# Mutating a minibinder against ADR251Wp

Target, ADR251Wp: MGLLTITKKQKAKDKELRCLVLGLDNSGKTTIVYRLLHPEGDLPPVTPTIGFQIHTLTIEPYNLQLWDIGGQSTLRPFWENYFDSTDLLLWCVDAAAASRVAENHRELYTLLTERDRLGLQCAIVVLLNKVDLLPSPAAVEPLAESIRSTLAAAGSQCHVTIMPCSALSGSGLASLPQHLRRIYSNE

Starting binder: LPIRDLPDEERKREYARILKRMGVYSQSDGPENFSLRTLEEVVELAESFIAHFEREPAELRAQ

Modelled complex:
């Protein structure tokens, strides 16, 4: 007898994660989603049909439902309405857009400080995208630290993981399964 | 015809069919990897999202 089939089905049932994928326009969040769905090869050109798209992604043992919601200002109230039921926030950042750092931090702070919007069980993975455009991997660390400071200032008690990555090359995204196991396993 | 009164496997198929019909689900491996509870929540959220989007021009939809 290998793993108990009933126990695996029970844990798979308990390990479904609703993931909200957010970030400023042009952060590359849709490209990140497609790279997660297609780890190898060329990315297909796909656009959301009605301003959002739901994808499923299996990262054993987790089944993720990814809500890729557009960043239009008319859709931002919709973000807040569904945030309370979110298990995982994937916050996508263009790490090469230094001119947008203040805007990124303001929007993240606003999202987290809305009353009752940040559930005690919500985890945050910050995807620092486009690191292939940085002069070196170490160049991302000041941004990462400023994001940690923003989260602390918001009073967030969520688990936070910061992942440098490149959606175009796929670099860094392969570590997501290890991070999910660290976040949701208490052994 | 309440879906919640159907057997679990039939309910999952109905919710998966609803998600595919709504056009918000493009994943090739389909939604059957999720629990029945999760499928119900996703359908509910997607219906709420679509209803909100269709009301943005201040137009009331007939039943």
């Amino acid at each position: 007898m290998g793993l108990l089939t009933i126990t695996k089905k029970q844990k798979a049932k308990d390990k479904e994660l609703r993931c909200l994928v957010l970030g400023l326009d042009n952060s590359g969040k849709t490209t990140i989603v497609y790279r997660l769905l297609h780890p190898e090869g060329d990315l297909p050109p796909v656009t959301p049909t009605i301003g959002f798209q739901i994808h499923t992604l299996t990262i054993e043992p987790y089944n993720l439902q990814l809500w890729d919601i557009g960043g239009q200002s008319t859709l931002r109230p919709f973000w807040e309405n569904y945030f309370d039921s979110t298990d995982l926030l994937l916050w996508c950042v263009d790490a090469a857009a230094a001119s947008r750092v203040a805007e990124n931090h303001r929007e993240l702070y606003t999202l987290l400080t809305e009353r009752d919007r940040l559930g005690l069980q919500c985890a945050i993975v910050v995807l620092l995208n486009k690191v292939d455009l940085l002069p070196s991997p170490a160049a991302v660390e000041p941004l990462a630290e400023s994001i940690r400071s923003t989260l602390a200032a918001a009073g967030s008690q969520c688990h936070v993981t910061i992942m440098p990555c490149s959606a175009l090359s796929g670099s860094g995204l392969a570590s997501l399964p290890q991070h999910l196991r660290r976040i949701y396993s208490n052994e | 015809l309440p879906i919640r009164d159907l057997p679990d496997e039939e309910r999952k198929r109905e919710y998966a069919r609803i998600l595919k019909r709504m056009g918000v689900y493009s994943q090739s491996d389909g939604p059957e990897n999720f629990s029945l509870r999760t499928l119900e929540e996703v359908v509910e959220l997607a219906e709420s999202f679509i209803a909100h989007f269709e009301r943005e021009p201040a137009e009331l939809r007939a039943q």

Every structure and binding outcome described here is predicted by computation, and none is measured.

## F34→A and T38→Y

The binder mutations F34→A, in a loop, and T38→Y, in helix 2, are together predicted to weaken binding. One removes an aromatic ring and the other adds one. Neither the starting binder nor this mutant can be placed reliably on the target, so contacts offer no explanation. The starting binder remains the baseline, the best design so far.

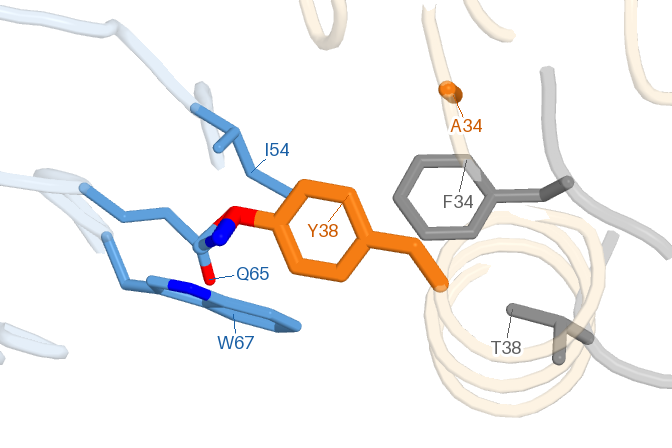
Binder mutations T38→Y and F34→A are shown with the old side chains in gray, the new ones in orange, and target I54, Q65 and W67 in blue. Each close-up shows one of several predicted models, with close polar atoms joined by dashes; the text counts only contacts that most of the models share.

## P31→H and L45→Y

Predicted affinity falls with P31→H and L45→Y. The binder loses a rigid loop proline and gains a bulkier side chain on helix 2. Its position on the target is still uncertain, leaving the cause open, and neither mutation is kept.

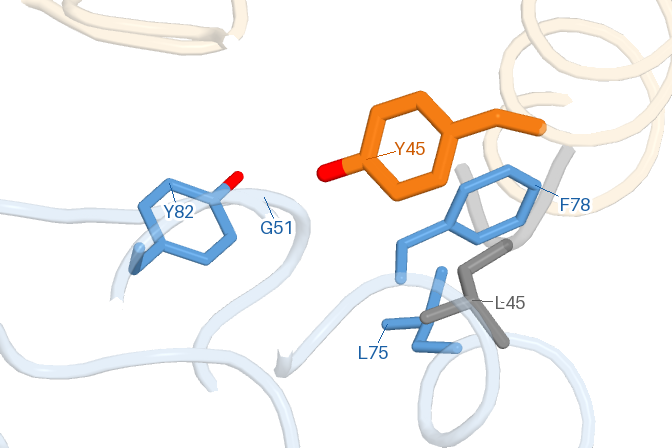
Binder L45→Y is shown with target G51, L75, F78 and Y82.

## Q27→T, F34→H and F53→L

The mutant carrying Q27→T, F34→H and F53→L ranks about level with the baseline. The first two mutations shorten one loop side chain and make another more polar, while the third trims a hydrophobic residue in helix 2. No dependable binding geometry emerges, and the baseline stands.

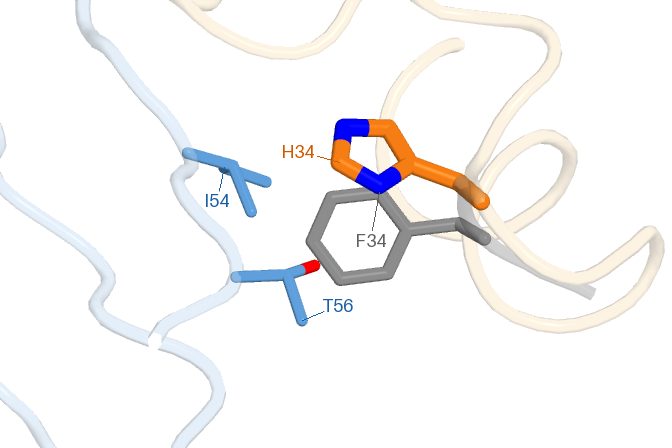
Binder F34→H is shown with target I54 and T56.

## Y25→I and F49→A

Combining Y25→I with F49→A is expected to reduce affinity. The binder gives up aromatic rings in the loop and in helix 2, but without a trustworthy complex neither loss can be tied to a contact. Both mutations are set aside.

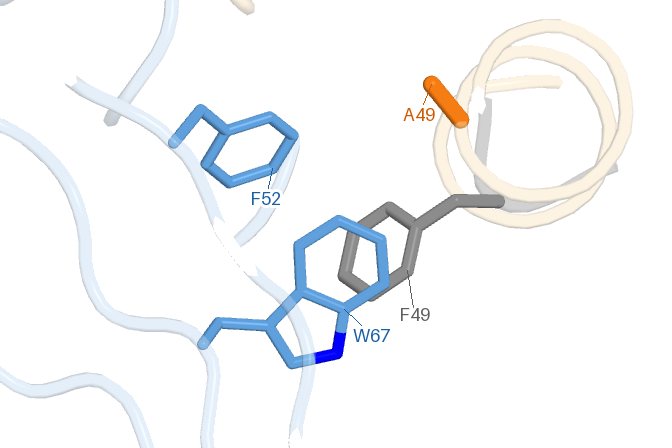
Binder F49→A is shown with target F52 and W67.

## E41→W and V42→H

The helix 2 mutations E41→W and V42→H are predicted to strengthen binding, and this mutant becomes the baseline. The binder now has a defined place on the target. Its W41 lies against target R18, C19, L20, W67 and S85 and hydrogen-bonds to T86, while its H42 hydrogen-bonds to target Q65 and W67. A broad indole beside a polar imidazole plausibly anchors the helix, although their contributions cannot be separated.

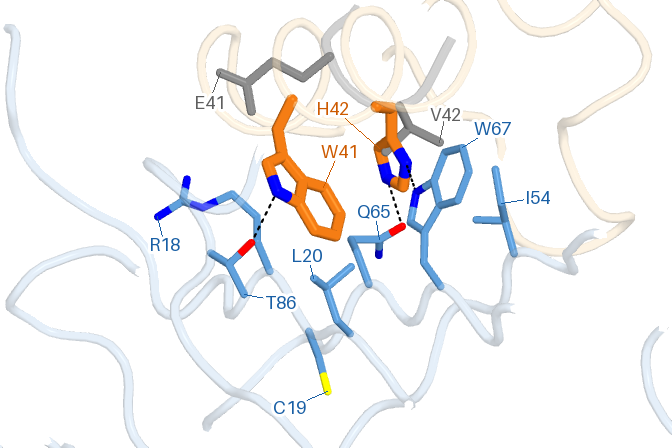
Binder E41→W and V42→H are shown with target R18, C19, L20, Q65, W67 and T86.

## L45→E, E56→D and Q63→E

With L45→E, E56→D and Q63→E, predicted affinity falls sharply. In the baseline, binder L45 sits among target L20, W67 and Y82. In the binder's tail, Q63 meets target I50 and E56 has no consistent partner. The mutant loses its defined placement and is dropped. Putting a carboxylate among nonpolar and aromatic side chains is a likely cause, since burying a charge strips away its water.

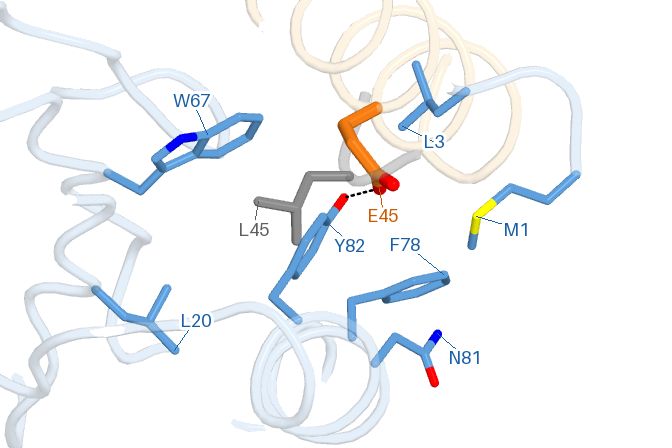
Binder L45→E is shown with target L20, W67, F78, N81 and Y82.

## E44→K and L45→S

The mutant with E44→K and L45→S ranks far worse and is not kept. Binder E44 only grazes target Y82 in the baseline, whereas L45 engages target L20, W67 and Y82. After mutation, the binding geometry is again uncertain. Serine is probably too small and polar to stand in for leucine, though the neighboring charge reversal may contribute.

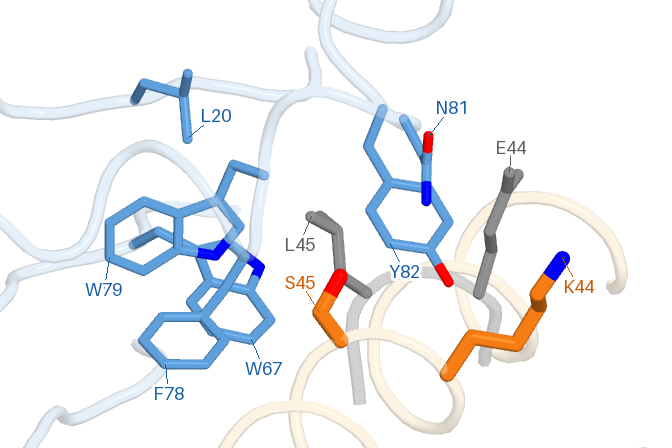
Binder L45→S and E44→K are shown with target L20, W67, F78, N81 and Y82.

## N33→R and H52→V

The modelled interface deteriorates with N33→R and H52→V, so the baseline holds. In the binder's loop, N33 brushes target E16, while R33 rests against target T56. On helix 2, both histidine and valine reach target F78. The binder moves, gaining backbone hydrogen bonds from its V24 and S26 to target I54, but its W41 loses target C19 and T86, and its A46 loses target W67. These losses along the helix may outweigh the gains in the loop.

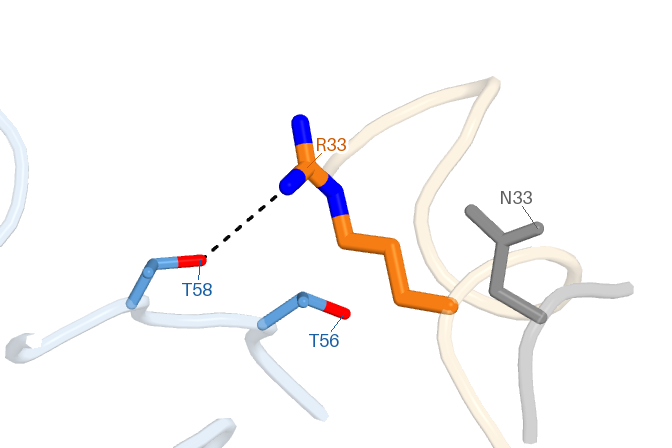
Binder N33→R is shown with target T56 and T58.

## W41→K and F49→M

Together, W41→K and F49→M are predicted to weaken binding greatly. They remove two rings from helix 2: W41, which covers the target patch around R18, L20 and W67, and F49, which meets target G51, F52 and F78. The mutant cannot be positioned with confidence and is discarded. Lysine may be repelled by target R18, and flexible methionine may fit the target's phenylalanines less well than a flat ring does.

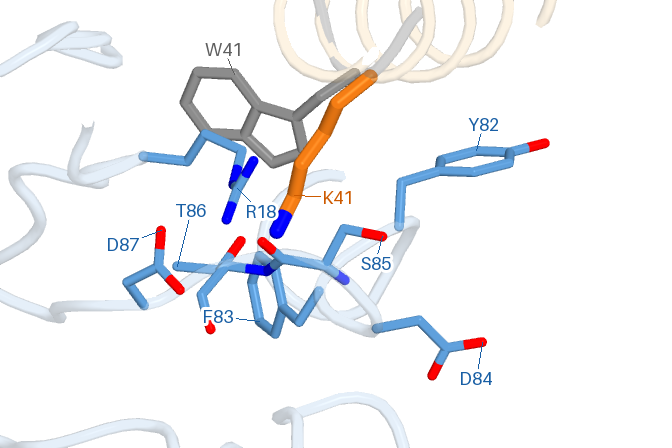
Binder W41→K is shown with target R18, Y82, S85 and T86.

## M22→Y and Q63→M

Predicted affinity rises with M22→Y and Q63→M, and both join the baseline. Binder position 22, in helix 1, has no persistent target contact before or after. Position 63 stays against target I50, where nonpolar methionine may be a better match than glutamine. Elsewhere, binder L60 and R61 now reach target F52, and binder H42 settles against target W67 as A46 leaves it. A better-seated tail could explain the gain, but neither mutation is tested alone.

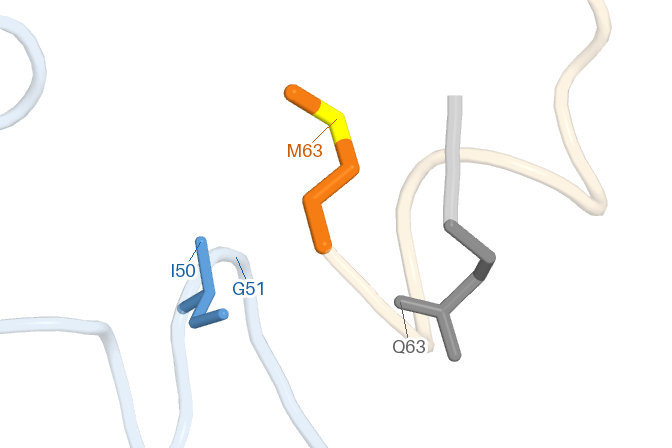
Binder Q63→M is shown with target I50 and G51.

## Y25→I, W41→E and H42→G

The combination of Y25→I, W41→E and H42→G is expected to enhance affinity greatly, giving a new baseline. Binder position 41 trades tryptophan's broad contacts for a salt bridge to target R18 and packing against W67 and Y82. Glycine at 42 gives up the hydrogen bonds to target Q65 and W67 and only skims the surface. Binder I25 lightly touches target I54, where Y25 had no regular partner.

The binder also repositions. Its Y22 now lies against target I50 and pairs with that residue's backbone, and the backbone of its G23 hydrogen-bonds to target Q53. Binder F34 and S35 release target Q65 and E16, respectively. Removing bulk may permit this new seating. Glutamate at 41 is not sufficient by itself, since the starting binder also has it.

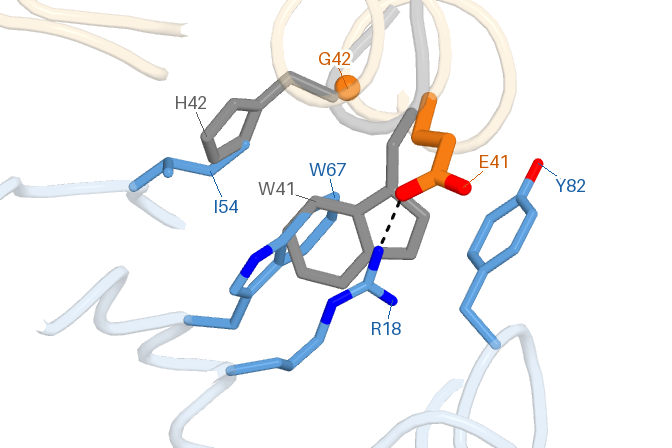
Binder W41→E and H42→G are shown with target R18, I54, W67 and Y82.

## F34→P and E41→F

With F34→P and E41→F, the modelled interface deteriorates severely, and the baseline is retained. Binder F34 lies across target I54 and T56, which proline scarcely reaches. Binder F41 still meets target W67 and Y82 but cannot form the salt bridge to R18. The backbone bond between binder Y22 and target I50 also disappears. The lost charge pair and thinner loop packing are both plausible causes.

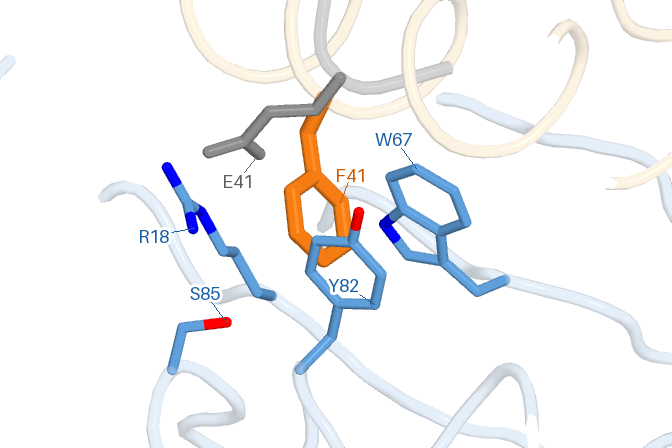
Binder E41→F is shown with target R18, W67, Y82 and S85.

## I25→W, H52→L and M63→Q

Predicted affinity falls steeply with I25→W, H52→L and M63→Q, and none is carried forward. The local changes look modest: binder W25 grazes target I54 as isoleucine does, L52 keeps target F78 and adds T74, and Q63 brushes target T30 where M63 has no stable contact. However, binder Y22 and G23 lose their hydrogen bonds to target I50 and Q53. The bulky tryptophan may disturb this nearby backbone, though the other mutations could share responsibility.

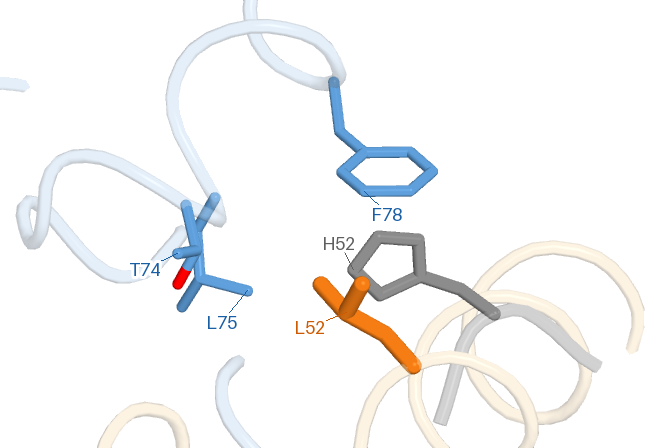
Binder H52→L is shown with target T74, L75 and F78.

## V24→L, L45→Q and H52→W

The mutant bearing V24→L, L45→Q and H52→W ranks worse and is dropped. Binder V24 contacts target I50, F52, Q53 and I54, whereas leucine retains only F52 and the backbone bond to I54. Binder Q45 keeps the partners of L45 and adds a hydrogen bond to the backbone of target N81, and W52 reaches target L75 as well as F78. The binder shifts, and its Y22 leaves target I50. The added contacts apparently fail to offset poorer loop packing or a polar amide among aromatic rings.

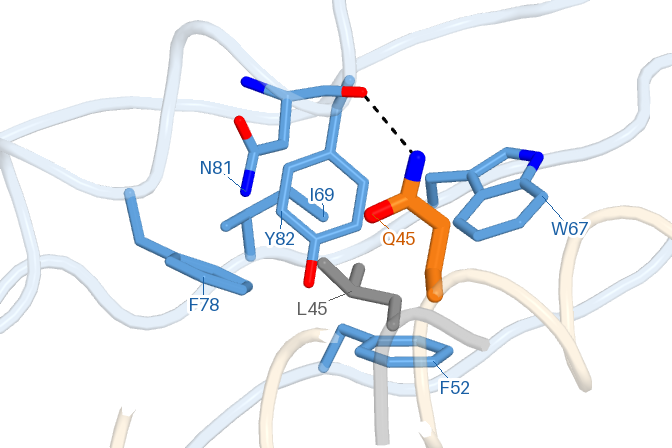
Binder L45→Q is shown with target F52, W67, N81 and Y82.

## I25→M and F53→L

Predicted affinity is essentially unchanged by I25→M and F53→L, so the baseline stays. Binder position 25 remains in glancing contact with target I54, and position 53 loses target L75. Binder N33 gains contacts with target T56, N63 and Q65, while binder Y22 and L45 let go of target I50 and N81, respectively. The lost contacts therefore seem either minor or replaceable, which cautions against blaming earlier declines on the Y22 backbone bond alone.

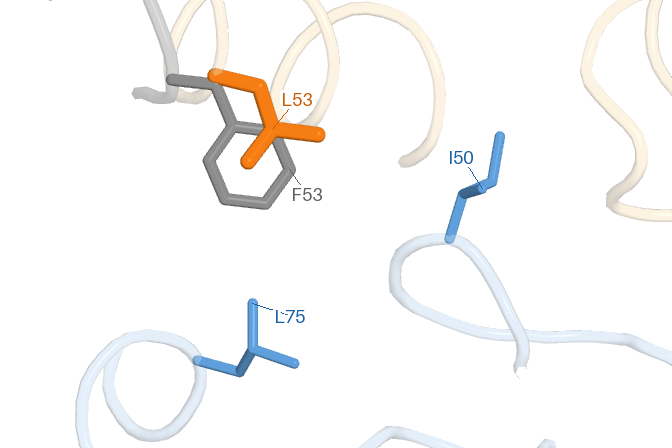
Binder F53→L is shown with target I50 and L75.

## Y22→W and V24→W

Introducing Y22→W and V24→W is predicted to weaken binding substantially, and neither is kept. Binder W22 loses both the packing and the backbone bond with target I50. Binder W24 keeps target F52 and the backbone bond to I54, but loses valine's packing against I50, Q53 and I54. Leucine at 24 shows the same pattern, suggesting that compact, β-branched valine fits here better than larger side chains.

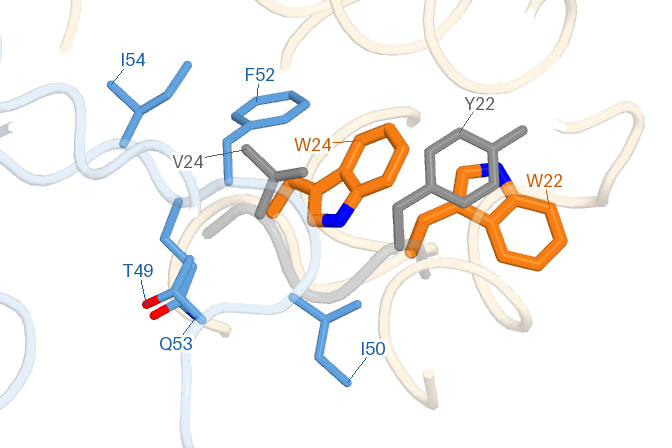
Binder V24→W and Y22→W are shown with target T49, I50, F52, Q53 and I54.

## The final design and what the target favors

The best design is the baseline established by Y25→I, W41→E and H42→G. It ranks far better than the starting binder, has a confidently predicted interface, and differs from the start by M22→Y, Y25→I, V42→G and Q63→M.

Final binder: LPIRDLPDEERKREYARILKRYGVISQSDGPENFSLRTLEEGVELAESFIAHFEREPAELRAM

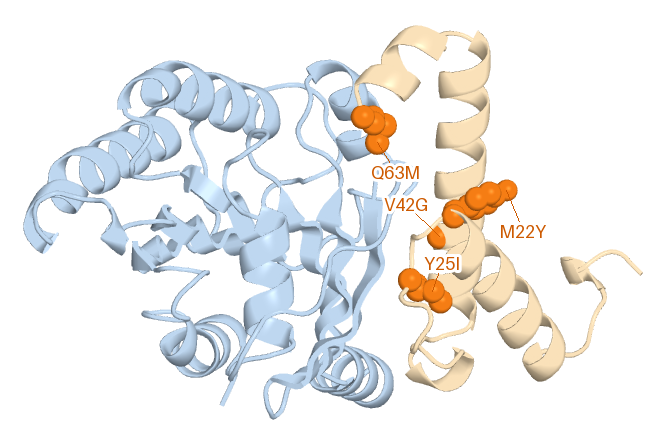
The final complex is shown with the target in pale blue, the binder in pale orange, and side chains that differ from the start as orange spheres.

Because every mutant combines mutations, preferences at single positions are inferences. The predictions favor a hydrophobic face on binder helix 2, with L45 against target F52, W67 and Y82, A46 against target F52, and F49 spanning target I50, G51, F52, L75 and F78. Polar residues border this face: binder E41 pairs with target R18, T38 hydrogen-bonds to target Q65, and H52 meets target F78. Glycine at binder position 42 accompanies the best seating.

Ahead of that helix, the predictions favor backbone hydrogen bonds from binder residues 22–24 to target T49, I50, Q53 and I54, a compact valine at 24, and an aromatic ring at 34 over target I54 and T56. The binder appears to tolerate methionine at 25 and leucine at 53.

The predictions disfavor mutants with charged or polar residues at binder position 45, smaller or more flexible ones at 49, larger ones at 24, tryptophan at 25, proline at 34, lysine or phenylalanine at 41, or valine, leucine or tryptophan at 52.